Design review of an antibody Fv against a DUF4406 protein

The target was a DUF4406 domain-containing protein from Longicatena caecimuris, possibly a single domain of it. The site took in its N-terminus, its C-terminal strand and the neighbouring helices and loops.

Target sequence: MKIYIAGSVTYSCAYKIEFEDTVQRLKSLGCDVLNPVRSEVKGYKRRIDEGLKKLIQCDAIYLIRGYENSEDAKLELQYAKTVGLMIIYG

Starting Fv: VH: EVKLVESGEGLVKPGGSLKLSCAASGFTFSKYIMSWVRQTPEKRLDWVAYILAHKGSAYYADTVKGRFTISRDNARNTLYLQMSSLKSEDTAMYYCTRVPNEGESNLFDVWGTGTTVTVSS VL: DIVMTQSQKFMSTSVGDRVSVTCKASQNVYIRVAWYQQKSGQSPKVVIYSNSKRSSGVPDRFTGSGSGTDFTLTISNVQSEDLAEYFCHQFFVVQVTFGGGTKLEIK

All structures and binding effects here are model predictions, and experiments might show otherwise. Numbering is sequential along each chain. Binder residues are marked heavy-chain or light-chain, and unmarked residues belong to the target. Each mutant was compared with the parent sequence, meaning the best design up to that point.

Heavy-chain S105W, in CDR-H3, left the Fv a weaker predicted binder. The serine had hydrogen-bonded to the backbone of Ile87, whereas tryptophan lay against Met86, Ile87 and Tyr89. The added surface apparently did not repay the lost bond to the strand.

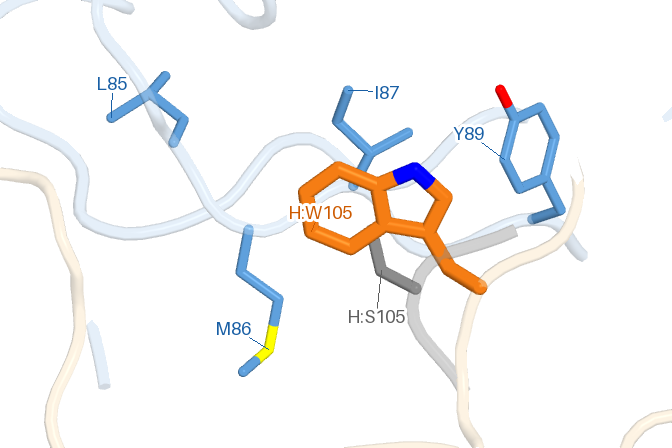
Heavy-chain S105W near target Met86, Ile87 and Tyr89, with the old side chain gray, the new one orange and target residues blue. These views use one predicted model apiece and draw its polar contacts as dashes; the text follows the consensus of the predictions, so the two can differ.

The binder was altered by light-chain Y30K, in CDR-L1, and its modelled grip stayed about as it was. Tyrosine had only grazed Arg25, and lysine merely brushed Glu18, Tyr62 and Gly90. With little gained or lost, the parent sequence was kept.

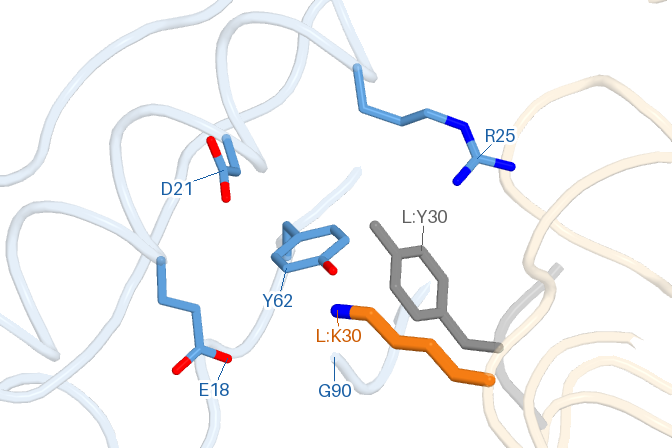
Light-chain Y30K with target Glu18, Arg25, Tyr62 and Gly90.

Modelling suggested that, upon light-chain F92D in CDR-L3, the binder lost affinity. The ring had rested against helix residues Arg25 and Leu29. Aspartate formed a salt bridge with Arg25 but gave up Leu29, while light-chain Arg32 came close to the like-charged Arg25 and CDR-H2 lost hydrogen bonds. Charge pairing seemed a poor substitute for nonpolar cover here.

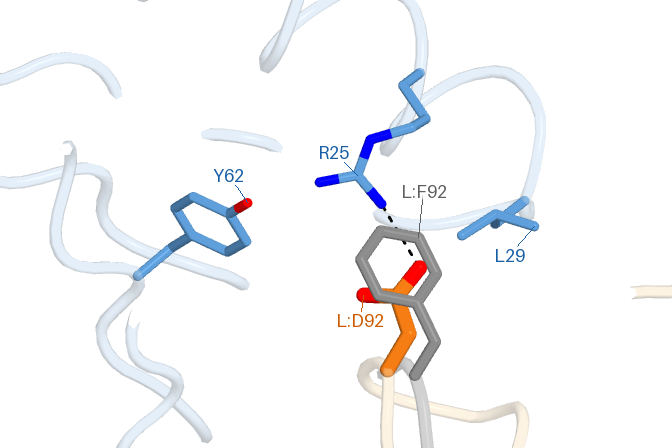
Light-chain F92D with target Arg25 and Leu29.

Heavy-chain N101R, in CDR-H3, was predicted to be affinity-enhancing. Asparagine had made only glancing contact with Lys81 and Ile87. The longer arginine donated a hydrogen bond to the backbone of Lys81, near a helix end where carbonyls are often free, which plausibly explained the gain. This mutant became the parent sequence.

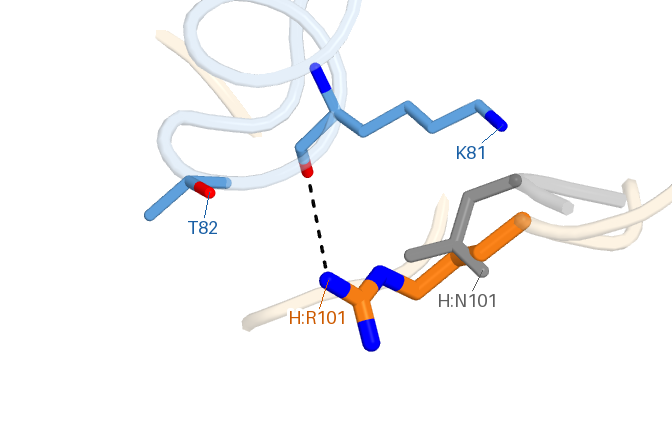
Heavy-chain N101R with target Lys81 and Thr82.

What heavy-chain E104R produced was weaker predicted binding. This CDR-H3 glutamate had leaned on Tyr89, which the arginine scarcely reached. Light-chain Tyr30 and Arg32 also lost their contacts with the terminal Gly90, suggesting a looser hold on the end of the strand.

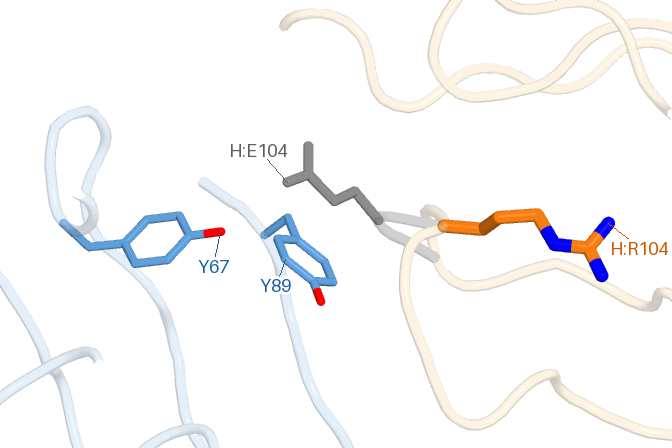
Heavy-chain E104R with target Tyr67 and Tyr89.

Heavy-chain N106D, also in CDR-H3, was flagged as a predicted affinity loss. In the parent sequence this asparagine hydrogen-bonded to the backbone of Ile87, but aspartate, which has no side-chain donor, found no lasting partner. Heavy-chain Ser105 took over the bond, yet others to Tyr89 and Gly90 disappeared.

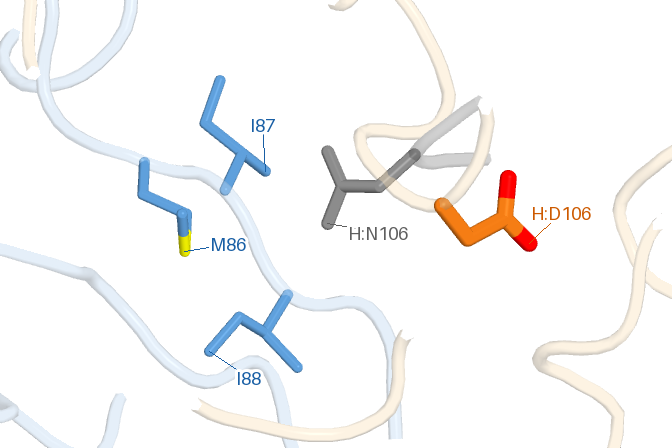
Heavy-chain N106D with target Met86, Ile87 and Ile88.

Heavy-chain I33L, in CDR-H1, made the Fv a weaker binder in the model. Both isomers contacted Met86, and the bond to Ile87 simply passed from heavy-chain Asn106 to Ser105 of the same chain. The contacts did not explain the loss.

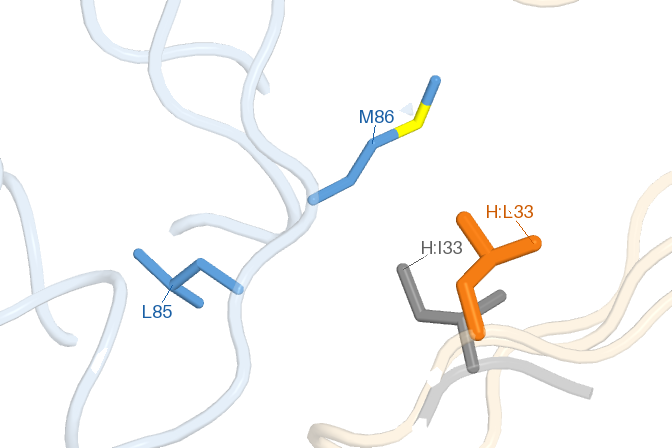
Heavy-chain I33L with target Leu85 and Met86.

With heavy-chain L52G+R101G, the predicted grip was loosened greatly, and no reliable bound structure emerged. The CDR-H2 leucine had lain against Asp59 and Met86, and the arginine had bonded to Lys81. Glycines removed both side chains and probably made the loops more flexible, but the blame could not be divided.

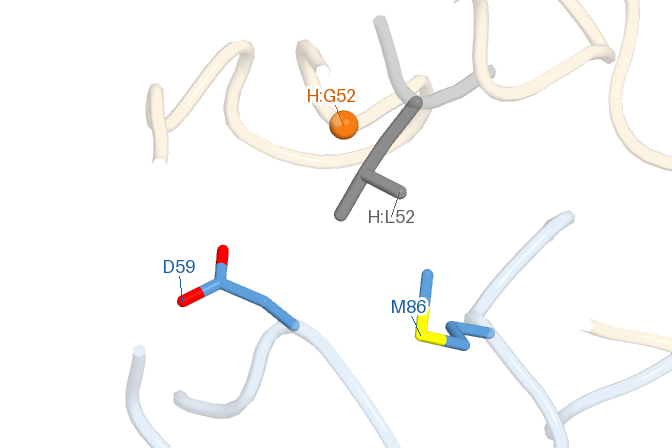
Heavy-chain L52G with target Asp59 and Met86.

Upon heavy-chain A53G+E104R, the binder gained modelled affinity. The pose shifted, and in CDR-H2 the alanine's contact with Gly84 became a backbone-to-backbone hydrogen bond. Heavy-chain His54 moved its own backbone bond from Gly84 to Val83, and heavy-chain Lys55 bonded to the Cys58 backbone. The new arginine kept the glutamate's contact with Tyr89 and added a bond to the Gly90 backbone.

Since E104R alone had fared worse in the same parent sequence, the glycine seemed necessary, perhaps letting the backbones approach each other. It was never tried alone, and both replacements were carried forward.

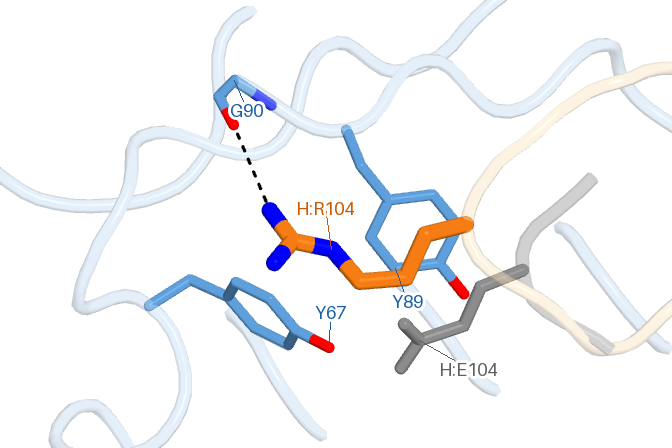
Heavy-chain E104R with target Tyr67, Tyr89 and Gly90.

Heavy-chain S57P, in CDR-H2, was predicted to be strongly affinity-lowering. The serine had hydrogen-bonded to Asp59, and the mutant could not be placed on the target with confidence. Proline lacks both the hydroxyl and a backbone NH, and it may also have distorted the loop.

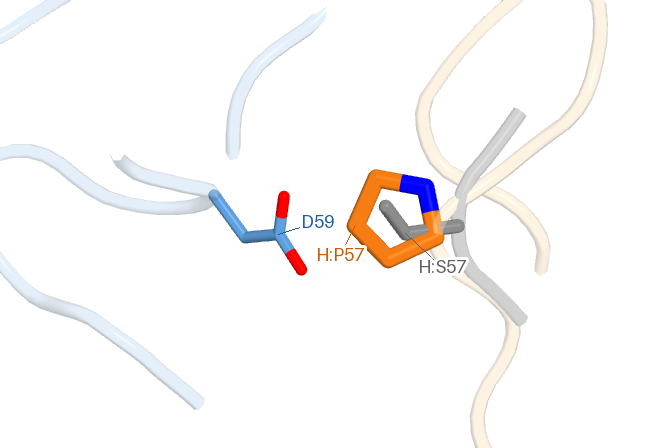
Heavy-chain S57P beside target Asp59, with the mutant laid onto the earlier design's pose.

Light-chain F92I produced weaker computed binding. Phenylalanine had spanned Arg25, Leu26 and Leu29, whereas isoleucine only skimmed Ile88. Light-chain Asn28 lost its bond to Arg25, and light-chain Tyr30 swung to that residue from Glu18 and Asp21. Being hydrophobic was apparently not enough without the ring's breadth.

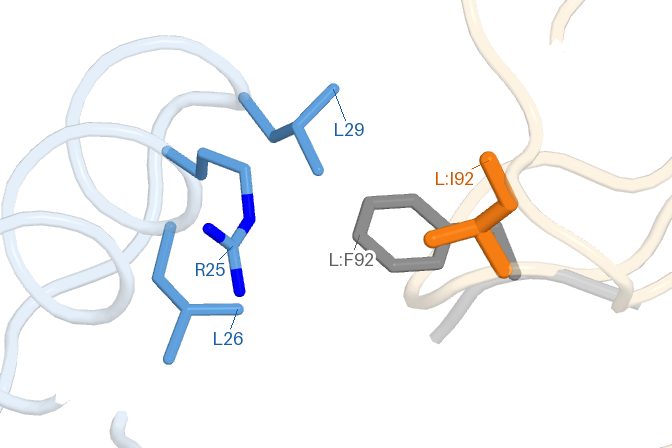
Light-chain F92I with target Arg25, Leu26 and Leu29.

Light-chain Y30E was flagged as probably neutral for predicted affinity and was not adopted. The tyrosine by then touched Glu18 and hydrogen-bonded to Asp21, and glutamate exchanged these for a salt bridge with Arg25. As either charge had been tolerated, this position seemed to contribute little.

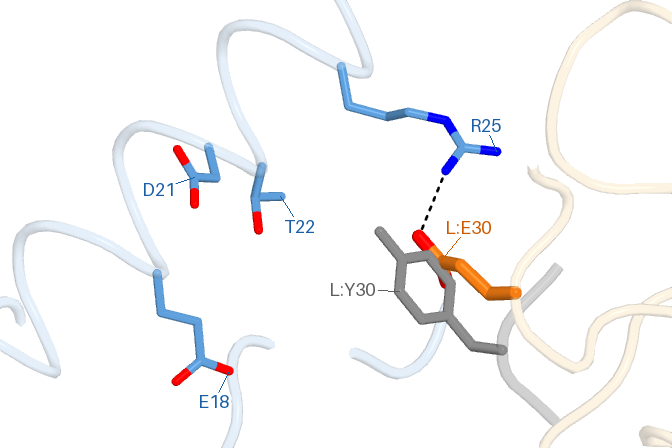
Light-chain Y30E with target Glu18, Asp21 and Arg25.

Heavy-chain K31S, in CDR-H1, left the Fv a stronger predicted binder. Lysine had simply rested against Thr82, while serine hydrogen-bonded to its backbone. A short donor seemed to suit this helix end, and removing a positive charge near Lys81 may have helped. The replacement joined the parent sequence.

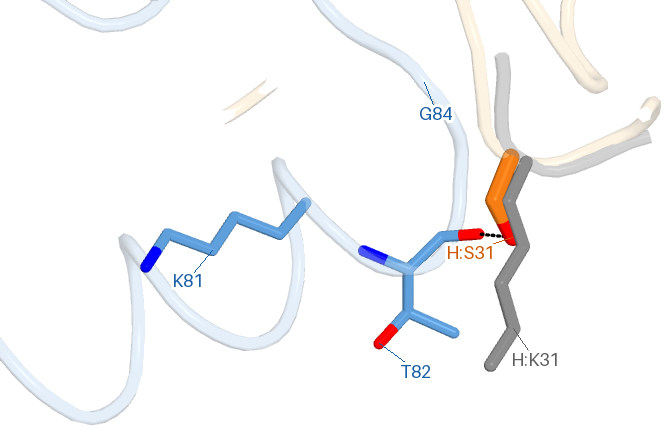
Heavy-chain K31S with target Lys81, Thr82 and Gly84.

The binder was altered by heavy-chain L52F, and its modelled grip was much loosened. Leucine had fitted against Asp59 and Leu85, while the ring reached Met1, Asp59 and Met86. Heavy-chain Ser31 and Gly53 lost their bonds to Thr82 and Gly84, and heavy-chain Ile33 left Leu85. The extra bulk probably held the loops away from the target backbone.

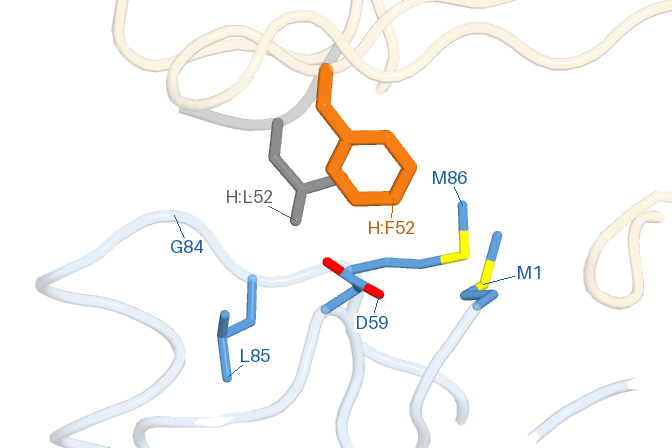
Heavy-chain L52F with target Met1, Asp59, Gly84, Leu85 and Met86.

Modelling suggested that, upon heavy-chain L52T + light-chain V93L, the binder roughly retained its affinity. Threonine kept only faint contact with Asp59 and Gly84, and the CDR-L3 leucine met Ile3 and Ile88 where valine had met Met1 and Leu26. Heavy-chain Arg104 gained a salt bridge with Glu68, while heavy-chain Lys55 and light-chain Asn28 lost hydrogen bonds. Gains and losses may have cancelled, and neither replacement was kept.

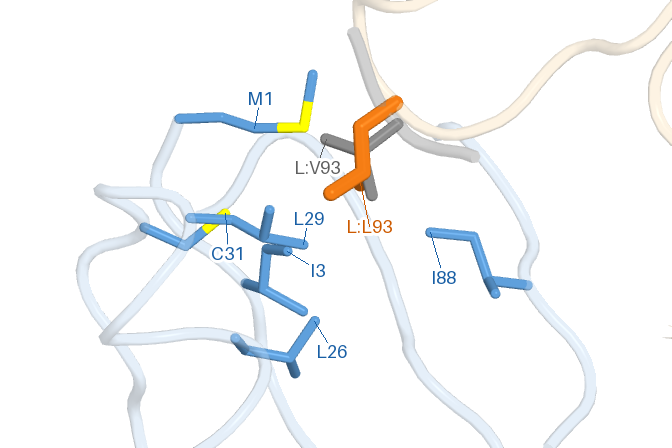
Light-chain V93L with target Met1, Ile3, Leu26 and Ile88.

Heavy-chain S31T + light-chain F92L was predicted to be affinity-lowering. Threonine touched Thr82 without the serine's hydrogen bond, and leucine reached only Leu29 where the ring had also covered Thr22, Arg25 and Leu26. Heavy-chain Arg101 lost Lys81 as well. Either replacement could have been responsible, although the result matched the earlier costs of removing this ring.

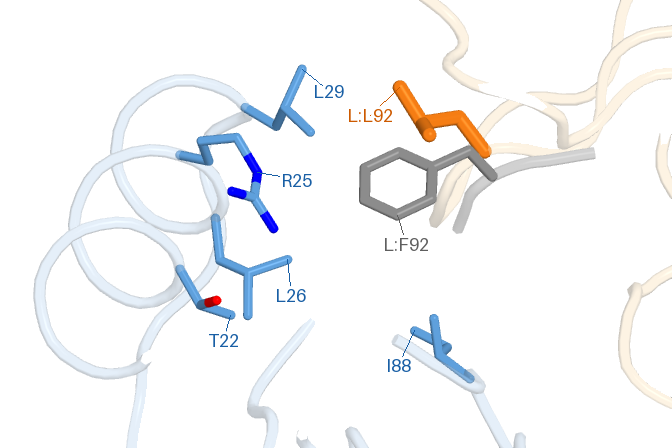
Light-chain F92L with target Thr22, Arg25, Leu26 and Leu29.

What heavy-chain R101N produced was essentially unaltered predicted binding. The restored asparagine now lay against Lys81 and bonded to its backbone just as arginine did. Arginine's earlier advantage thus seemed to depend on context, with the shifted pose perhaps bringing a shorter donor within reach. The parent sequence kept arginine.

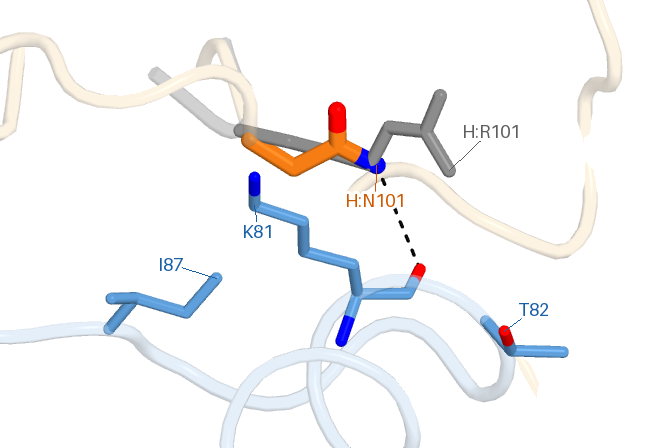
Heavy-chain R101N with target Lys81, Thr82 and Ile87.

The best design overall carried heavy-chain K31S+A53G+N101R+E104R and an unchanged light chain. It was predicted to bind far better than the starting Fv, with a confidently modelled interface.

Final Fv: VH: EVKLVESGEGLVKPGGSLKLSCAASGFTFSSYIMSWVRQTPEKRLDWVAYILGHKGSAYYADTVKGRFTISRDNARNTLYLQMSSLKSEDTAMYYCTRVPREGRSNLFDVWGTGTTVTVSS VL: DIVMTQSQKFMSTSVGDRVSVTCKASQNVYIRVAWYQQKSGQSPKVVIYSNSKRSSGVPDRFTGSGSGTDFTLTISNVQSEDLAEYFCHQFFVVQVTFGGGTKLEIK

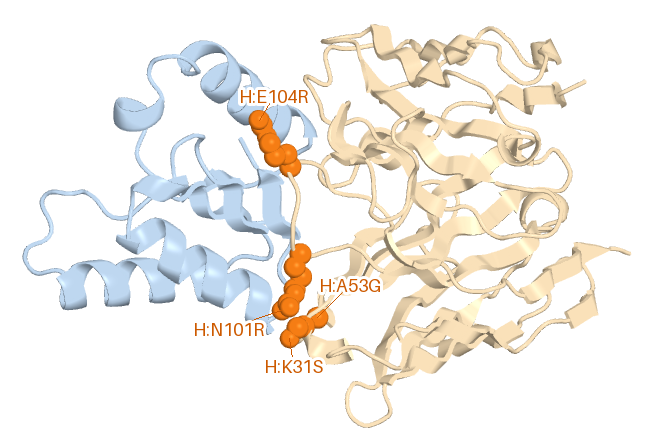
The final complex, with the target pale blue, the binder pale orange and side chains that differ from the start as orange spheres.

The predictions favored a binder that hydrogen-bonds to the target backbone from Lys81 to Gly84. That meant serine at heavy-chain 31, glycine at heavy-chain 53 beside heavy-chain His54, and a donor at heavy-chain 101, either arginine or, in the later pose, asparagine. Arginine at heavy-chain 104 was favored only together with the glycine. Asp59 was held by heavy-chain Lys55, Ser57 and Tyr59, while Leu85 and Met86 were covered by heavy-chain Ile33, Tyr50 and Leu52 and light-chain Phe91. The helix face from Thr22 to Leu29 was best served by the broad aromatic ring of light-chain Phe92, whereas light-chain 30 accepted either charge.

The predictions argued against added bulk at heavy-chain 52 or 105, leucine at heavy-chain 33, proline at heavy-chain 57, aspartate at heavy-chain 106, and glycines at heavy-chain 52 and 101 together. They also disfavored trading the light-chain Phe92 ring for an acidic or aliphatic side chain. Throughout, close-fitting backbone hydrogen bonds appeared to be worth more than larger side chains or new salt bridges.